Editing an antibody against a nucleoplasmin-like domain

The surface this antibody covers is a patch of largely hydrophobic strands, bordered by loops carrying arginines, prolines and glutamates. It belongs to a nucleoplasmin-like domain-containing protein from Nyssaceae.

Target sequence: MVFWGMEVQPGELSVCPMIRRGAKIYITQATLGDGPTEEKCILLCAGGRLRTPPIFLCSLPAGRKDSCPLNLEIDDEVIFSVAGERSIHISGFVRE

Starting antibody Fv: VH: QVQLQQSGAELVRPGTSVKMSCKAAGYTFTNYFIGWIKQRPGHGLEWIGDIDTKYGETNYNEKFKVKATLTADTSSVTAYMQLSSLTSEDSAIYYCTRATNSAFTYWGQGTLVTVSA VL: DIVMTQSPSSLAMSVGQKVTLSCKSSQSLSHGDNKFLQLAWYQQKPGQSPKMLVYFTLVRRSGVPDRFIGSGSGTDFTLTISSVQAEDLADYFCQQGKNNKFTFGAGTKLELK

Predicted complex (target, then binder):
């Protein structure tokens, strides 16, 4: 297993790149990036090809909760976004 | 940063075909779909289809399934759309876009196609 | 096959006024109680390509002014411009993306008087 991470910028629709066909990405944590201490940020996730509505993965009220654990298995294209003004770093590992 | 540079305007006759290009820059081409949008005065915006630039898989609006053919070339970082059997109804501006599952985030400048007898 | 109906077709407003643009879908875009639906808004200024302003119904794209406010649910969606500026003269389009298919509204032309 190899470390994997991605920074999700606010106000942008960011595709989670697949390392290669057949690989799975396991996302285990979301961590709030630097910025204003009082702004709440929401990490959103949606299926790329299925065009599904986004799902709330976590809500991070800055200064009170700066990270949250995740348990996501990604084996296809996924879209991430942040509602808020700060980035959210998502991290985990890749397994083939 | 992200740029989609489309090929120049086309003046063509009915019954012919035209192929236009969309060259991408400023991001990893194979990470995003390229979508194509038609705009005519009075008809607004119409989604034609999109292509998975990594695997070449296409998703078409049924209205355009026979009219349009979408391709992508990862070595030249370019997506293409061919329109066949042109009629006056095909006279429009055609945009390429960087597409996601929900929206079209970056747009090319458009390619004007004029079908004239 | 989801038809998007925008109203009004055109609107003339003075700088500083509040503008509300309507977009209605022929089918519900809802997914449970989730407020972040597959609905986006675009601005197109004369001679330019469309520019995405809002996605997931209410998430403002980076760099879009705070005066642009997306909202709605079910079949009824709005883009509100809280205090119209001269640079907001444009056509505005809504777009849905449910089930891997995309359709646009016919647009609303915003003019200044």
């Amino acid at each position: 297993m190899v470390f994997w991470g991605m920074e999700v910028q606010p106000g942008e629709l960011s595709v989670c790149p697949m390392i290669r066909r057949g690989a799975k990405i396991y996302i285990t944590q979301a961590t709030l990036g630097d910025g204003p201490t009082e702004e709440k940020c929401i990490l959103l996730c949606a299926g790329g090809r299925l065009r599904t509505p986004p799902i709330f993965l976590c809500s991070l009220p800055a200064g009170r909760k700066d990270s949250c654990p995740l348990n996501l298995e990604i084996d296809d294209e996924v879209i991430f976004s942040v509602a808020g003004e700060r980035s959210i770093h998502i991290s985990g590992f890749v397994r083939e | 940063q992200v740029q989609l540079q489309q090929s120049g305007a086309e003046l063509v006759r009915p019954g012919t075909s035209v192929k236009m290009s969309c060259k991408a820059a400023g991001y990893t081409f194979t990470n995003y779909f390229i979508g194509w949008i038609k705009q005519r005065p009075g008809h607004g915006l119409e989604w034609i289809g999109d292509i998975d630039t990594k695997y070449g898989e296409t998703n078409y609006n049924e209205k355009f399934k026979v009219k349009a053919t979408l391709t992508a070339d990862t070595s030249s970082v370019t997506a293409y759309m061919q329109l066949s059997s042109l009629t006056s109804e095909d006279s429009a501006i055609y945009y390429c876009t960087r597409a996601t599952n929900s929206a079209f985030t970056y747009w090319g400048q458009g390619t004007l196609v004029t079908v004239s007898a | 096959d989801i038809v998007m109906t925008q109203s009004p077709s055109s609107l003339a407003m003075s700088v500083g006024q509040k503008v509300t643009l309507s977009c209605k879908s022929s089918q519900s875009l809802s997914h449970g109680d989730n407020k972040f639906l597959q609905l986006a808004w675009y601005q197109q200024k004369p001679g330019q390509s469309p520019k995405m302003l809002v996605y997931f119904t209410l998430v403002r794209r980076s760099g879009v002014p705070d005066r642009f406010i997306g909202s709605g649910s079910g079949t009824d969606f709005t883009l509100t411009i809280s205090s119209v500026q001269a640079e907001d003269l444009a056509d505005y389009f809504c777009q849905q993306g449910k089930n891997n298919k995309f359709t646009f509204g016919a647009g609303t032309k915003l003019e200044l008087k």

All structures and binding effects here are computed, not measured. Binder residues are marked HC (heavy chain) or LC (light chain), and unmarked residues are the target's. Numbering runs sequentially along each chain. Each step is compared with the parent sequence, the best design so far.

1. HC Y55, in CDR-H2, rests against target R21, while LC F36, in CDR-L1, covers I42, L44, F56 and A83. Does HC Y55E + LC F36M leave binding unchanged? No, predicted binding falls sharply, and the parent sequence stays. The variant has no reliable docked arrangement, so we cannot tell which lost aromatic ring matters.

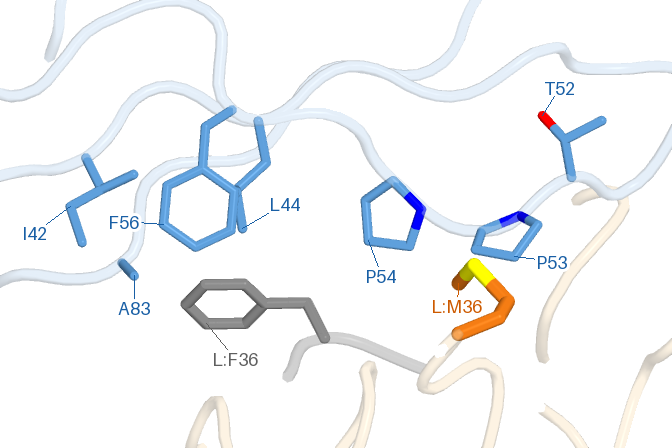
LC F36M, overlaid on the parent pose near target I42, L44, F56 and A83, with the old side chain gray, the new one orange and target residues blue. The close-ups each come from a single predicted structure, whose polar contacts are dashed; only those that persist from model to model count as bonds in the text.

2. HC Y55 still meets R21, and LC G97, in CDR-L3, has no steady contact. Is HC Y55D + LC G97Q positive, negative or null for predicted affinity? Null, most likely, so neither edit is kept. The aspartate forms a salt bridge with R49, and the glutamine grazes R51. HC F33 loses its contact with R49, which may cancel the gain.

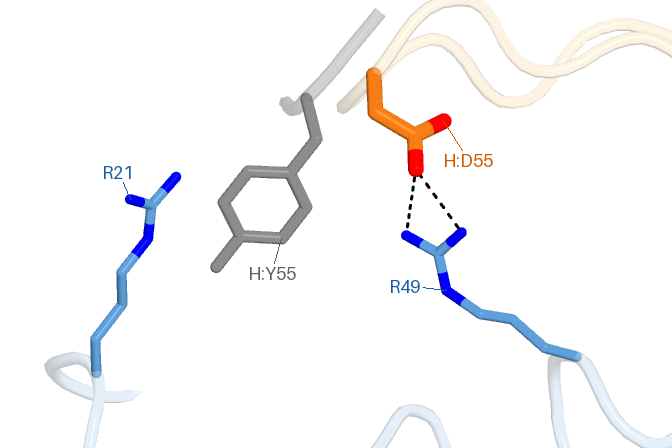
HC Y55D beside target R21 and R49.

3. HC N31, in CDR-H1, only brushes V15, P17 and E77. LC N34, in CDR-L1, hydrogen-bonds to the P54 backbone and touches target F56. Does HC N31D + LC N34S make the binder stick better? Yes, predicted binding improves, and this becomes the parent sequence. The aspartate settles against V15, though close to the like-charged E77, and the serine just reaches P54. With hydrogen bonds lost too, the contacts do not readily explain the gain.

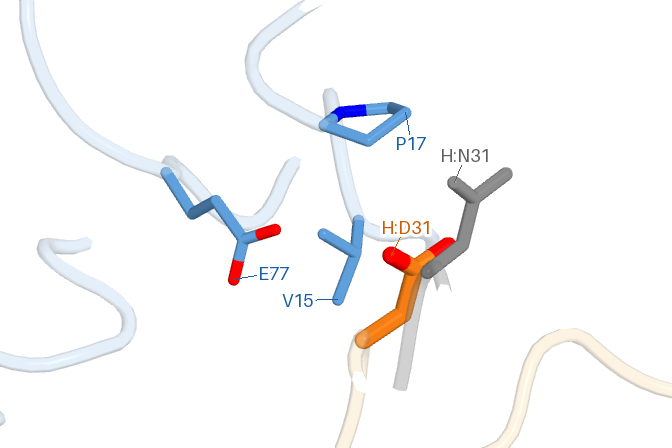
HC N31D with target V15, P17 and E77.

4. HC T100, in CDR-H3, touches L13 and I79, while LC K35, in CDR-L1, has no steady partner. True or false: HC T100Y + LC K35E binds about as well as the parent sequence? False; it is predicted to bind better, and both edits carry forward. The tyrosine spans V15, G48, R49 and I79, hydrogen-bonding to E77 and the R49 backbone. Its neighbor HC N101 gains backbone bonds to G47 and R51. The glutamate makes no steady contact, so the tyrosine's reach is the likelier cause, though it is not tested alone.

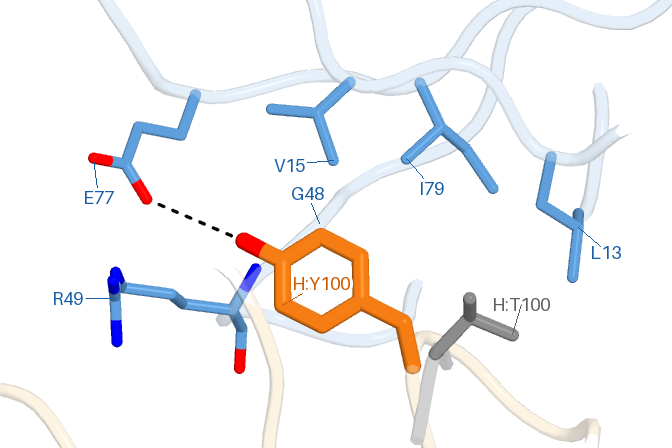
HC T100Y among target L13, V15, G48, R49, E77 and I79.

5. HC D50, in CDR-H2, forms a salt bridge with R51, and HC Y100 holds the site just described. Should HC D50S + HC Y100E count as a downgrade? Yes, a large predicted downgrade, and it is dropped. No dependable complex emerges. Removing the charge partner of R51 is a plausible cause, and a glutamate near E77 could add to the damage.

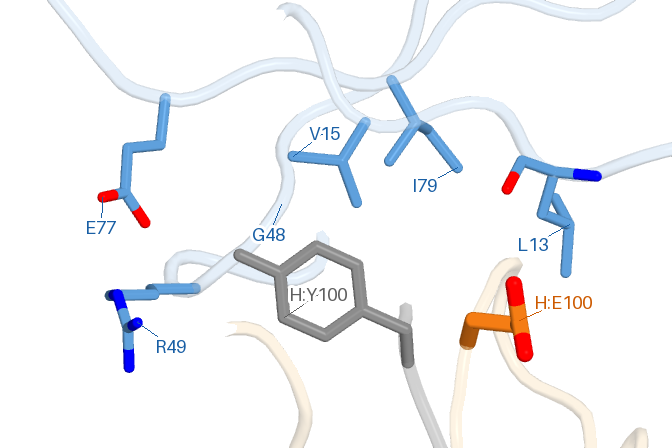
HC Y100E, overlaid on the parent pose near target V15, R49, E77 and I79.

6. HC Y100 bonds to E77 and the R49 backbone, and LC F56, in CDR-L2, lies against L13 and P54. Is HC Y100F + LC F56N a stronger binder or a weaker one? A much weaker one, by prediction, so the parent sequence stands. The phenylalanine keeps the tyrosine's packing but not its hydrogen bonds. The asparagine loses L13, and adjacent LC Y55 loses its bond to S81. A small polar residue probably suits this hydrophobic spot poorly, though either edit could contribute.

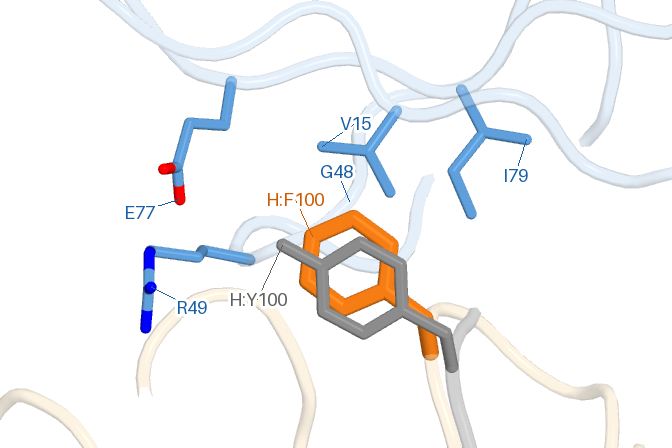
HC Y100F against target V15, G48, R49, E77 and I79.

7. HC A103, in CDR-H3, grazes L13, and LC N100, in CDR-L3, leans on R51. Does HC A103F + LC N100D leave binding unchanged? No, modelled binding goes down, and the edits are discarded. The phenylalanine reaches L13, but the aspartate hardly meets R51 and forms no salt bridge. HC Y100 also loses its bond to the R49 backbone. An opposite charge seems to need the right geometry to help.

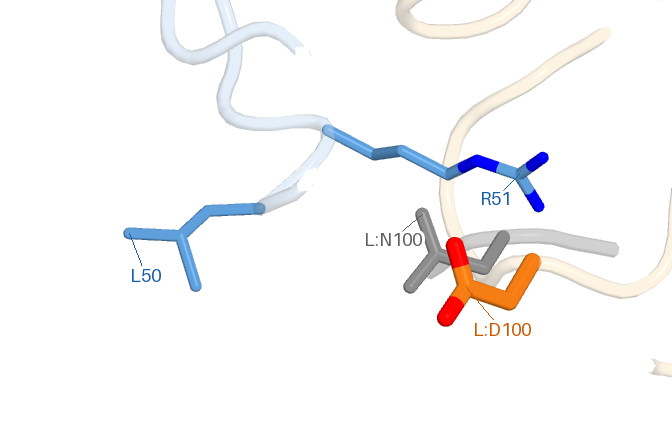
LC N100D near target L50 and R51.

8. LC V59, in CDR-L2, sits on A83, and LC F102, in CDR-L3, on R51. How does LC V59I + LC F102T rate for predicted affinity: positive, negative or null? Negative, most likely, so the parent sequence holds. Isoleucine keeps the A83 contact, but threonine leaves R51, and CDR-H3 loses contacts with R49 and R51. The ring may have helped hold that arginine loop in place.

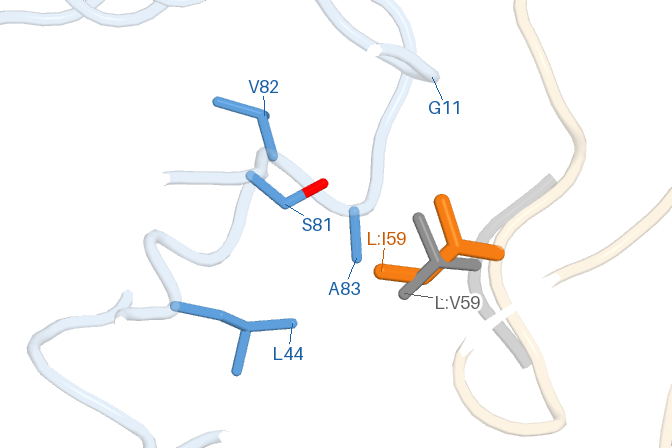
LC V59I near target L44, S81, V82 and A83.

9. HC N59, in CDR-H2, makes only glancing contact with R51, while LC V59 meets A83. Does HC N59Y + LC V59P help the binder stick? No, it makes predicted binding worse and is set aside. Both new residues keep the old contacts, although HC Y100 loses its bond to the R49 backbone. Proline may strain CDR-L2, but the contacts say little about the cause.

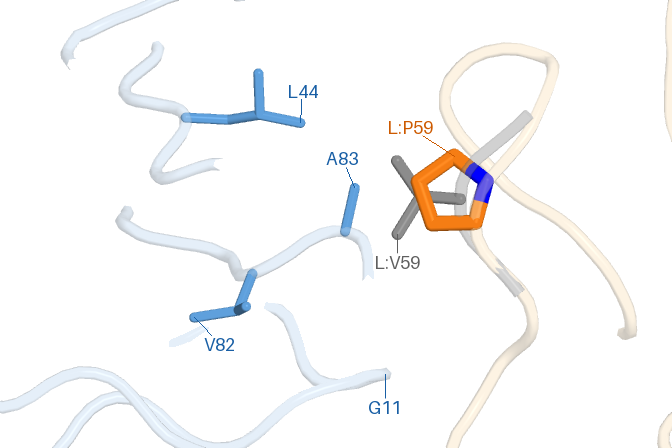
LC V59P near target L44, V82 and A83.

10. LC F56 covers L13 and P54, and LC N100 touches R51. Suppose we claim that LC F56L + LC N100S binds about as well as the parent sequence: true or false? False; it is predicted to bind far worse and is not kept. Its placement on the target is uncertain. Together with step 6, this suggests that LC F56 needs its ring and that hydrophobicity is not enough, though the serine could share the blame.

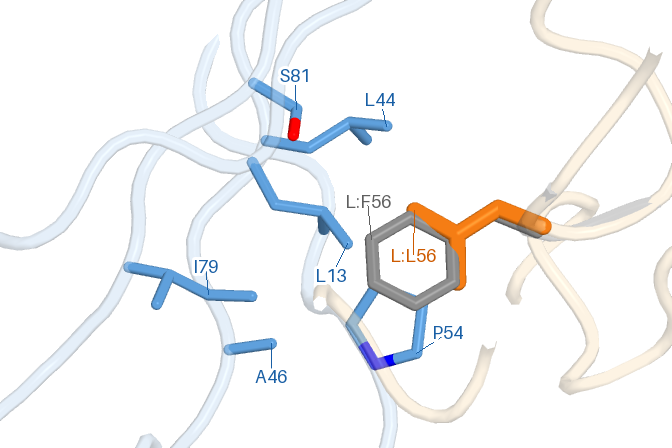
LC F56L, overlaid on the parent pose near target L13, L44, A46 and P54.

11. HC N59 skims R51, and LC F36 now rests on I42, L44 and P54. Is HC N59D + LC F36Y a downgrade? Yes, a predicted downgrade, leaving the parent sequence in place. The aspartate gains no salt bridge, and the tyrosine touches the same residues as before. Placing a hydroxyl against hydrophobic strands may carry a cost, but the contacts do not settle it.

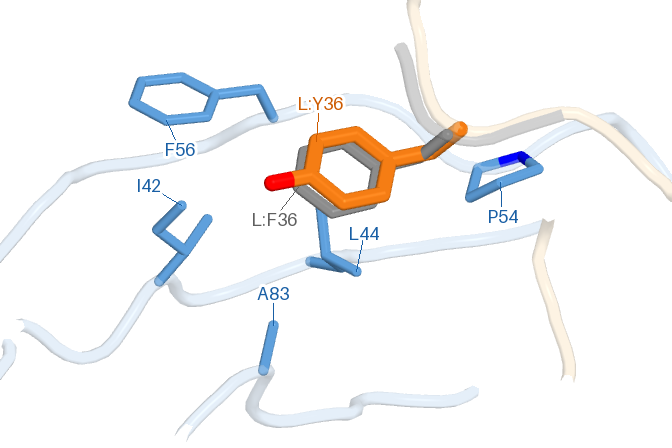
LC F36Y over target I42, L44, P54, F56 and A83.

12. HC D50 pairs with R51, which HC N59 only brushes. Which better describes HC D50R + HC N59H, stronger or weaker? Far weaker in the model, so it is dropped. The new arginine sits against R51, positive beside positive, and the histidine has no steady contact. CDR-H3 also loosens its hold on R49 and R51. Trading a salt bridge for repulsion is the likely cause, in line with step 5.

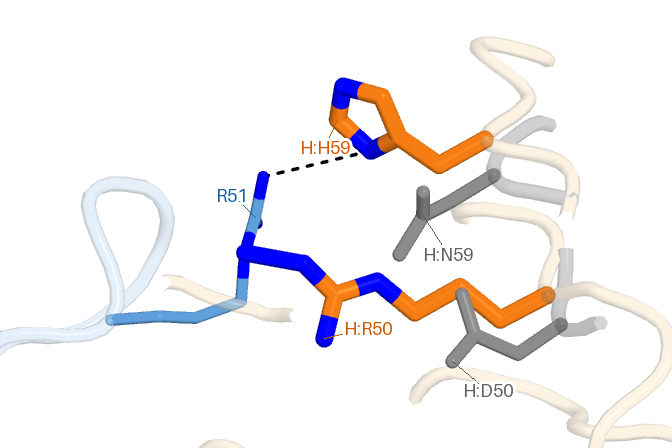
HC D50R + HC N59H beside target R51.

13. HC Y100 reaches from V15 to E77, while LC Q38, in CDR-L1, touches P53 and bonds to the R51 backbone. Does HC Y100V + LC Q38W leave binding unchanged? Yes, predicted binding is about the same, and the parent sequence remains. Valine touches just L13 and I79, while tryptophan lies on T52 and P53. The larger ring may make up for the smaller CDR-H3 footprint.

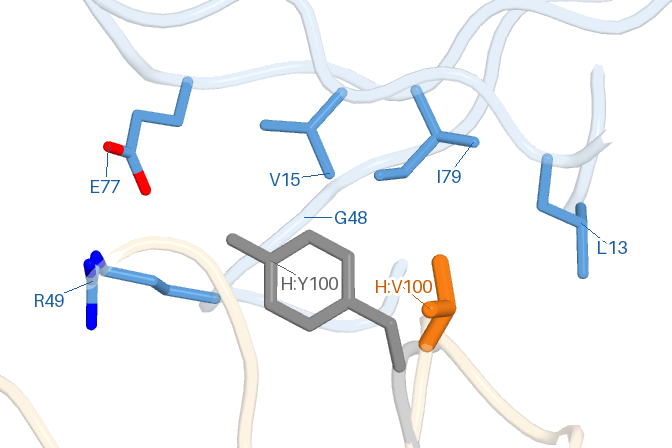
HC Y100V among target L13, V15, R49, E77 and I79.

14. HC T105, in CDR-H3, grazes L13. LC Y55, a framework residue, lies on G11, L13 and S81, hydrogen-bonding to S81 and the E12 backbone. Is HC T105Y + LC Y55K positive, negative or null for predicted affinity? Strongly negative, most likely, and it goes no further. The model finds no convincing pose. Lysine probably cannot replace a ring that both packs and hydrogen-bonds, and the added heavy-chain tyrosine may crowd L13.

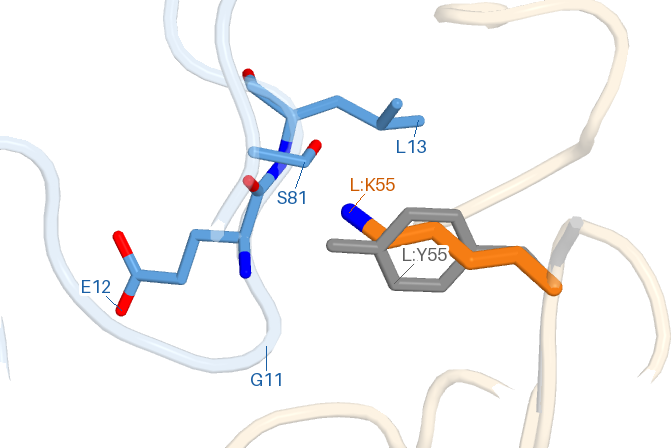
LC Y55K, overlaid on the parent pose near target G11, E12, L13 and S81.

15. Next to HC Y100 and its broad contact patch, HC N101 touches R51 and I79 and hydrogen-bonds to G47, R51 and T52. Does HC Y100D + HC N101W improve the binder's grip? No, predicted binding stays roughly where it was, so neither edit is adopted. Aspartate touches only L13. Tryptophan covers A46, R51 and P54 and keeps the bonds to R51 and T52. As in step 13, a new ring may offset the missing tyrosine.

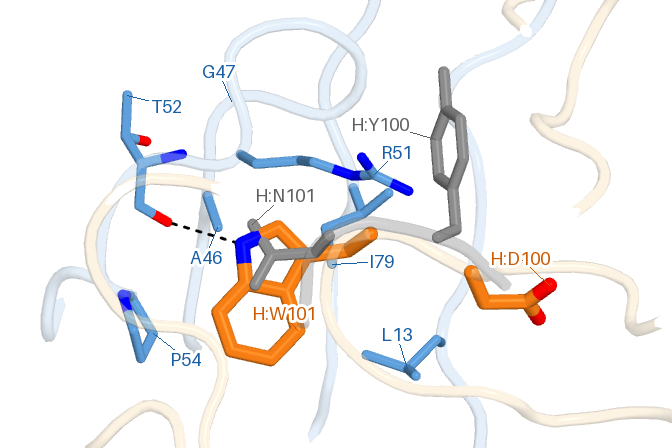
HC N101W + HC Y100D near target L13, A46, G47, R51, T52 and P54.

16. LC F36 lies on I42, L44 and P54, while LC L58, in CDR-L2, has no steady contact. True or false: LC F36N + LC L58I and the parent sequence bind about equally? False; the variant is predicted to bind better and becomes the parent sequence. The asparagine meets P53, and the isoleucine reaches target F56 and A83. LC V59 gains L44, LC F56 gains A46, and LC Q38 gains P54. Removing the bulky ring may let CDR-L2 settle onto the strands, though neither edit is tested alone.

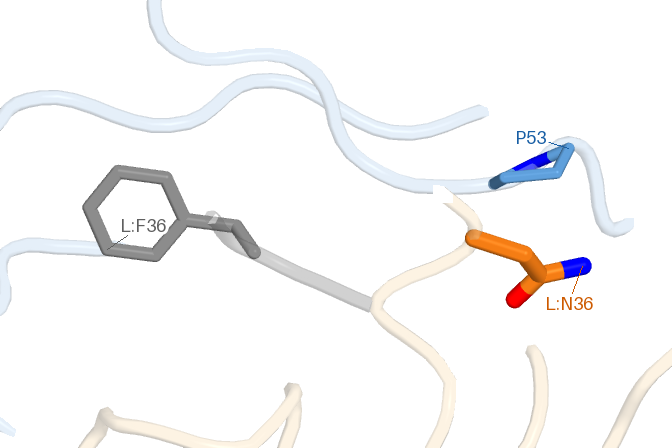
LC F36N beside target P53, with the earlier binder overlaid on the new pose.

17. HC F33, in CDR-H1, lies against R49 and R51, and HC Y100 covers V15, G48, R49 and I79 while bonding to E77. Should HC F33D + HC Y100T be considered a downgrade? Yes, a steep one by prediction, and the parent sequence stays. Aspartate gains a salt bridge with R51, but threonine touches only L13 and I79, and LC Q38 loses its bond to the R51 backbone. The new charge pair apparently cannot repay the loss of both rings around R49.

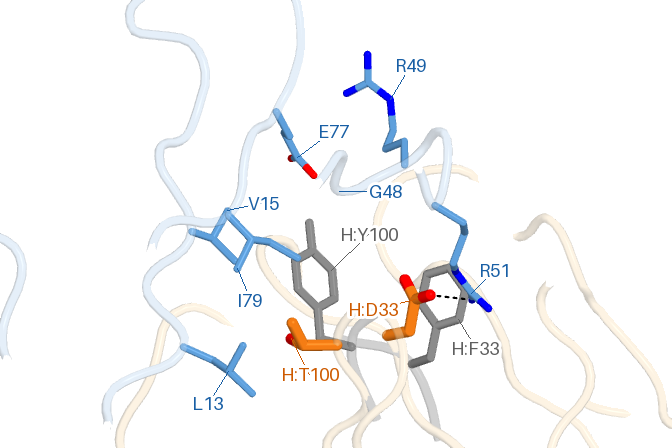
HC Y100T + HC F33D near target L13, V15, R49, R51, E77 and I79.

The best design is the one from step 16, carrying HC N31D + HC T100Y and LC N34S + LC K35E + LC F36N + LC L58I. It is predicted to bind far better than the start, with a confidently modelled interface.

Final sequence: VH: QVQLQQSGAELVRPGTSVKMSCKAAGYTFTDYFIGWIKQRPGHGLEWIGDIDTKYGETNYNEKFKVKATLTADTSSVTAYMQLSSLTSEDSAIYYCTRAYNSAFTYWGQGTLVTVSA VL: DIVMTQSPSSLAMSVGQKVTLSCKSSQSLSHGDSENLQLAWYQQKPGQSPKMLVYFTIVRRSGVPDRFIGSGSGTDFTLTISSVQAEDLADYFCQQGKNNKFTFGAGTKLELK

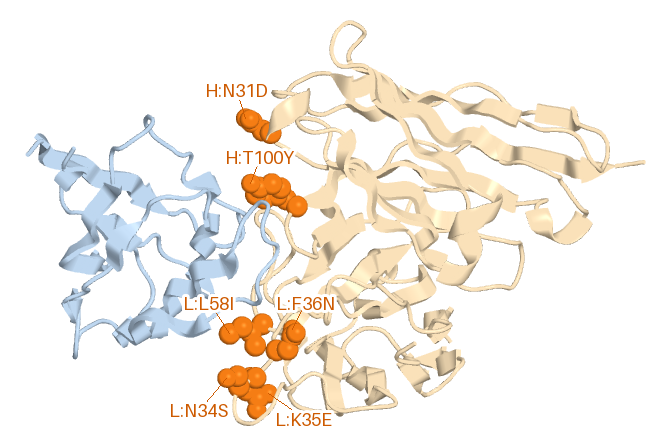
The whole final complex, with the target pale blue, the binder pale orange and side chains that differ from the start as orange spheres.

So what does this target want? With edits always made in pairs, each preference is an inference. Around R49 and R51, the predictions favor well-placed acids at HC D50 and HC D52, backed by rings at HC F33 and LC F102 and by backbone bonds from HC N101 and LC Q38. They favor tyrosine at HC 100, bridging V15, I79 and E77; replacements break even only alongside a new tryptophan.

Around L13, the predictions favor aromatic LC Y55 and LC F56, with the tyrosine also bonding to E12 and S81. Over L44, target F56 and A83, they favor branched hydrophobic residues at LC I58 and LC V59, paired with the smaller, polar LC N36.

They argue against removing or reversing the charge at HC D50, giving up the rings near L13, and adding acids simply because R51 is close. Aspartates at HC 33, HC 59 and LC 100 all appear in designs predicted to bind worse.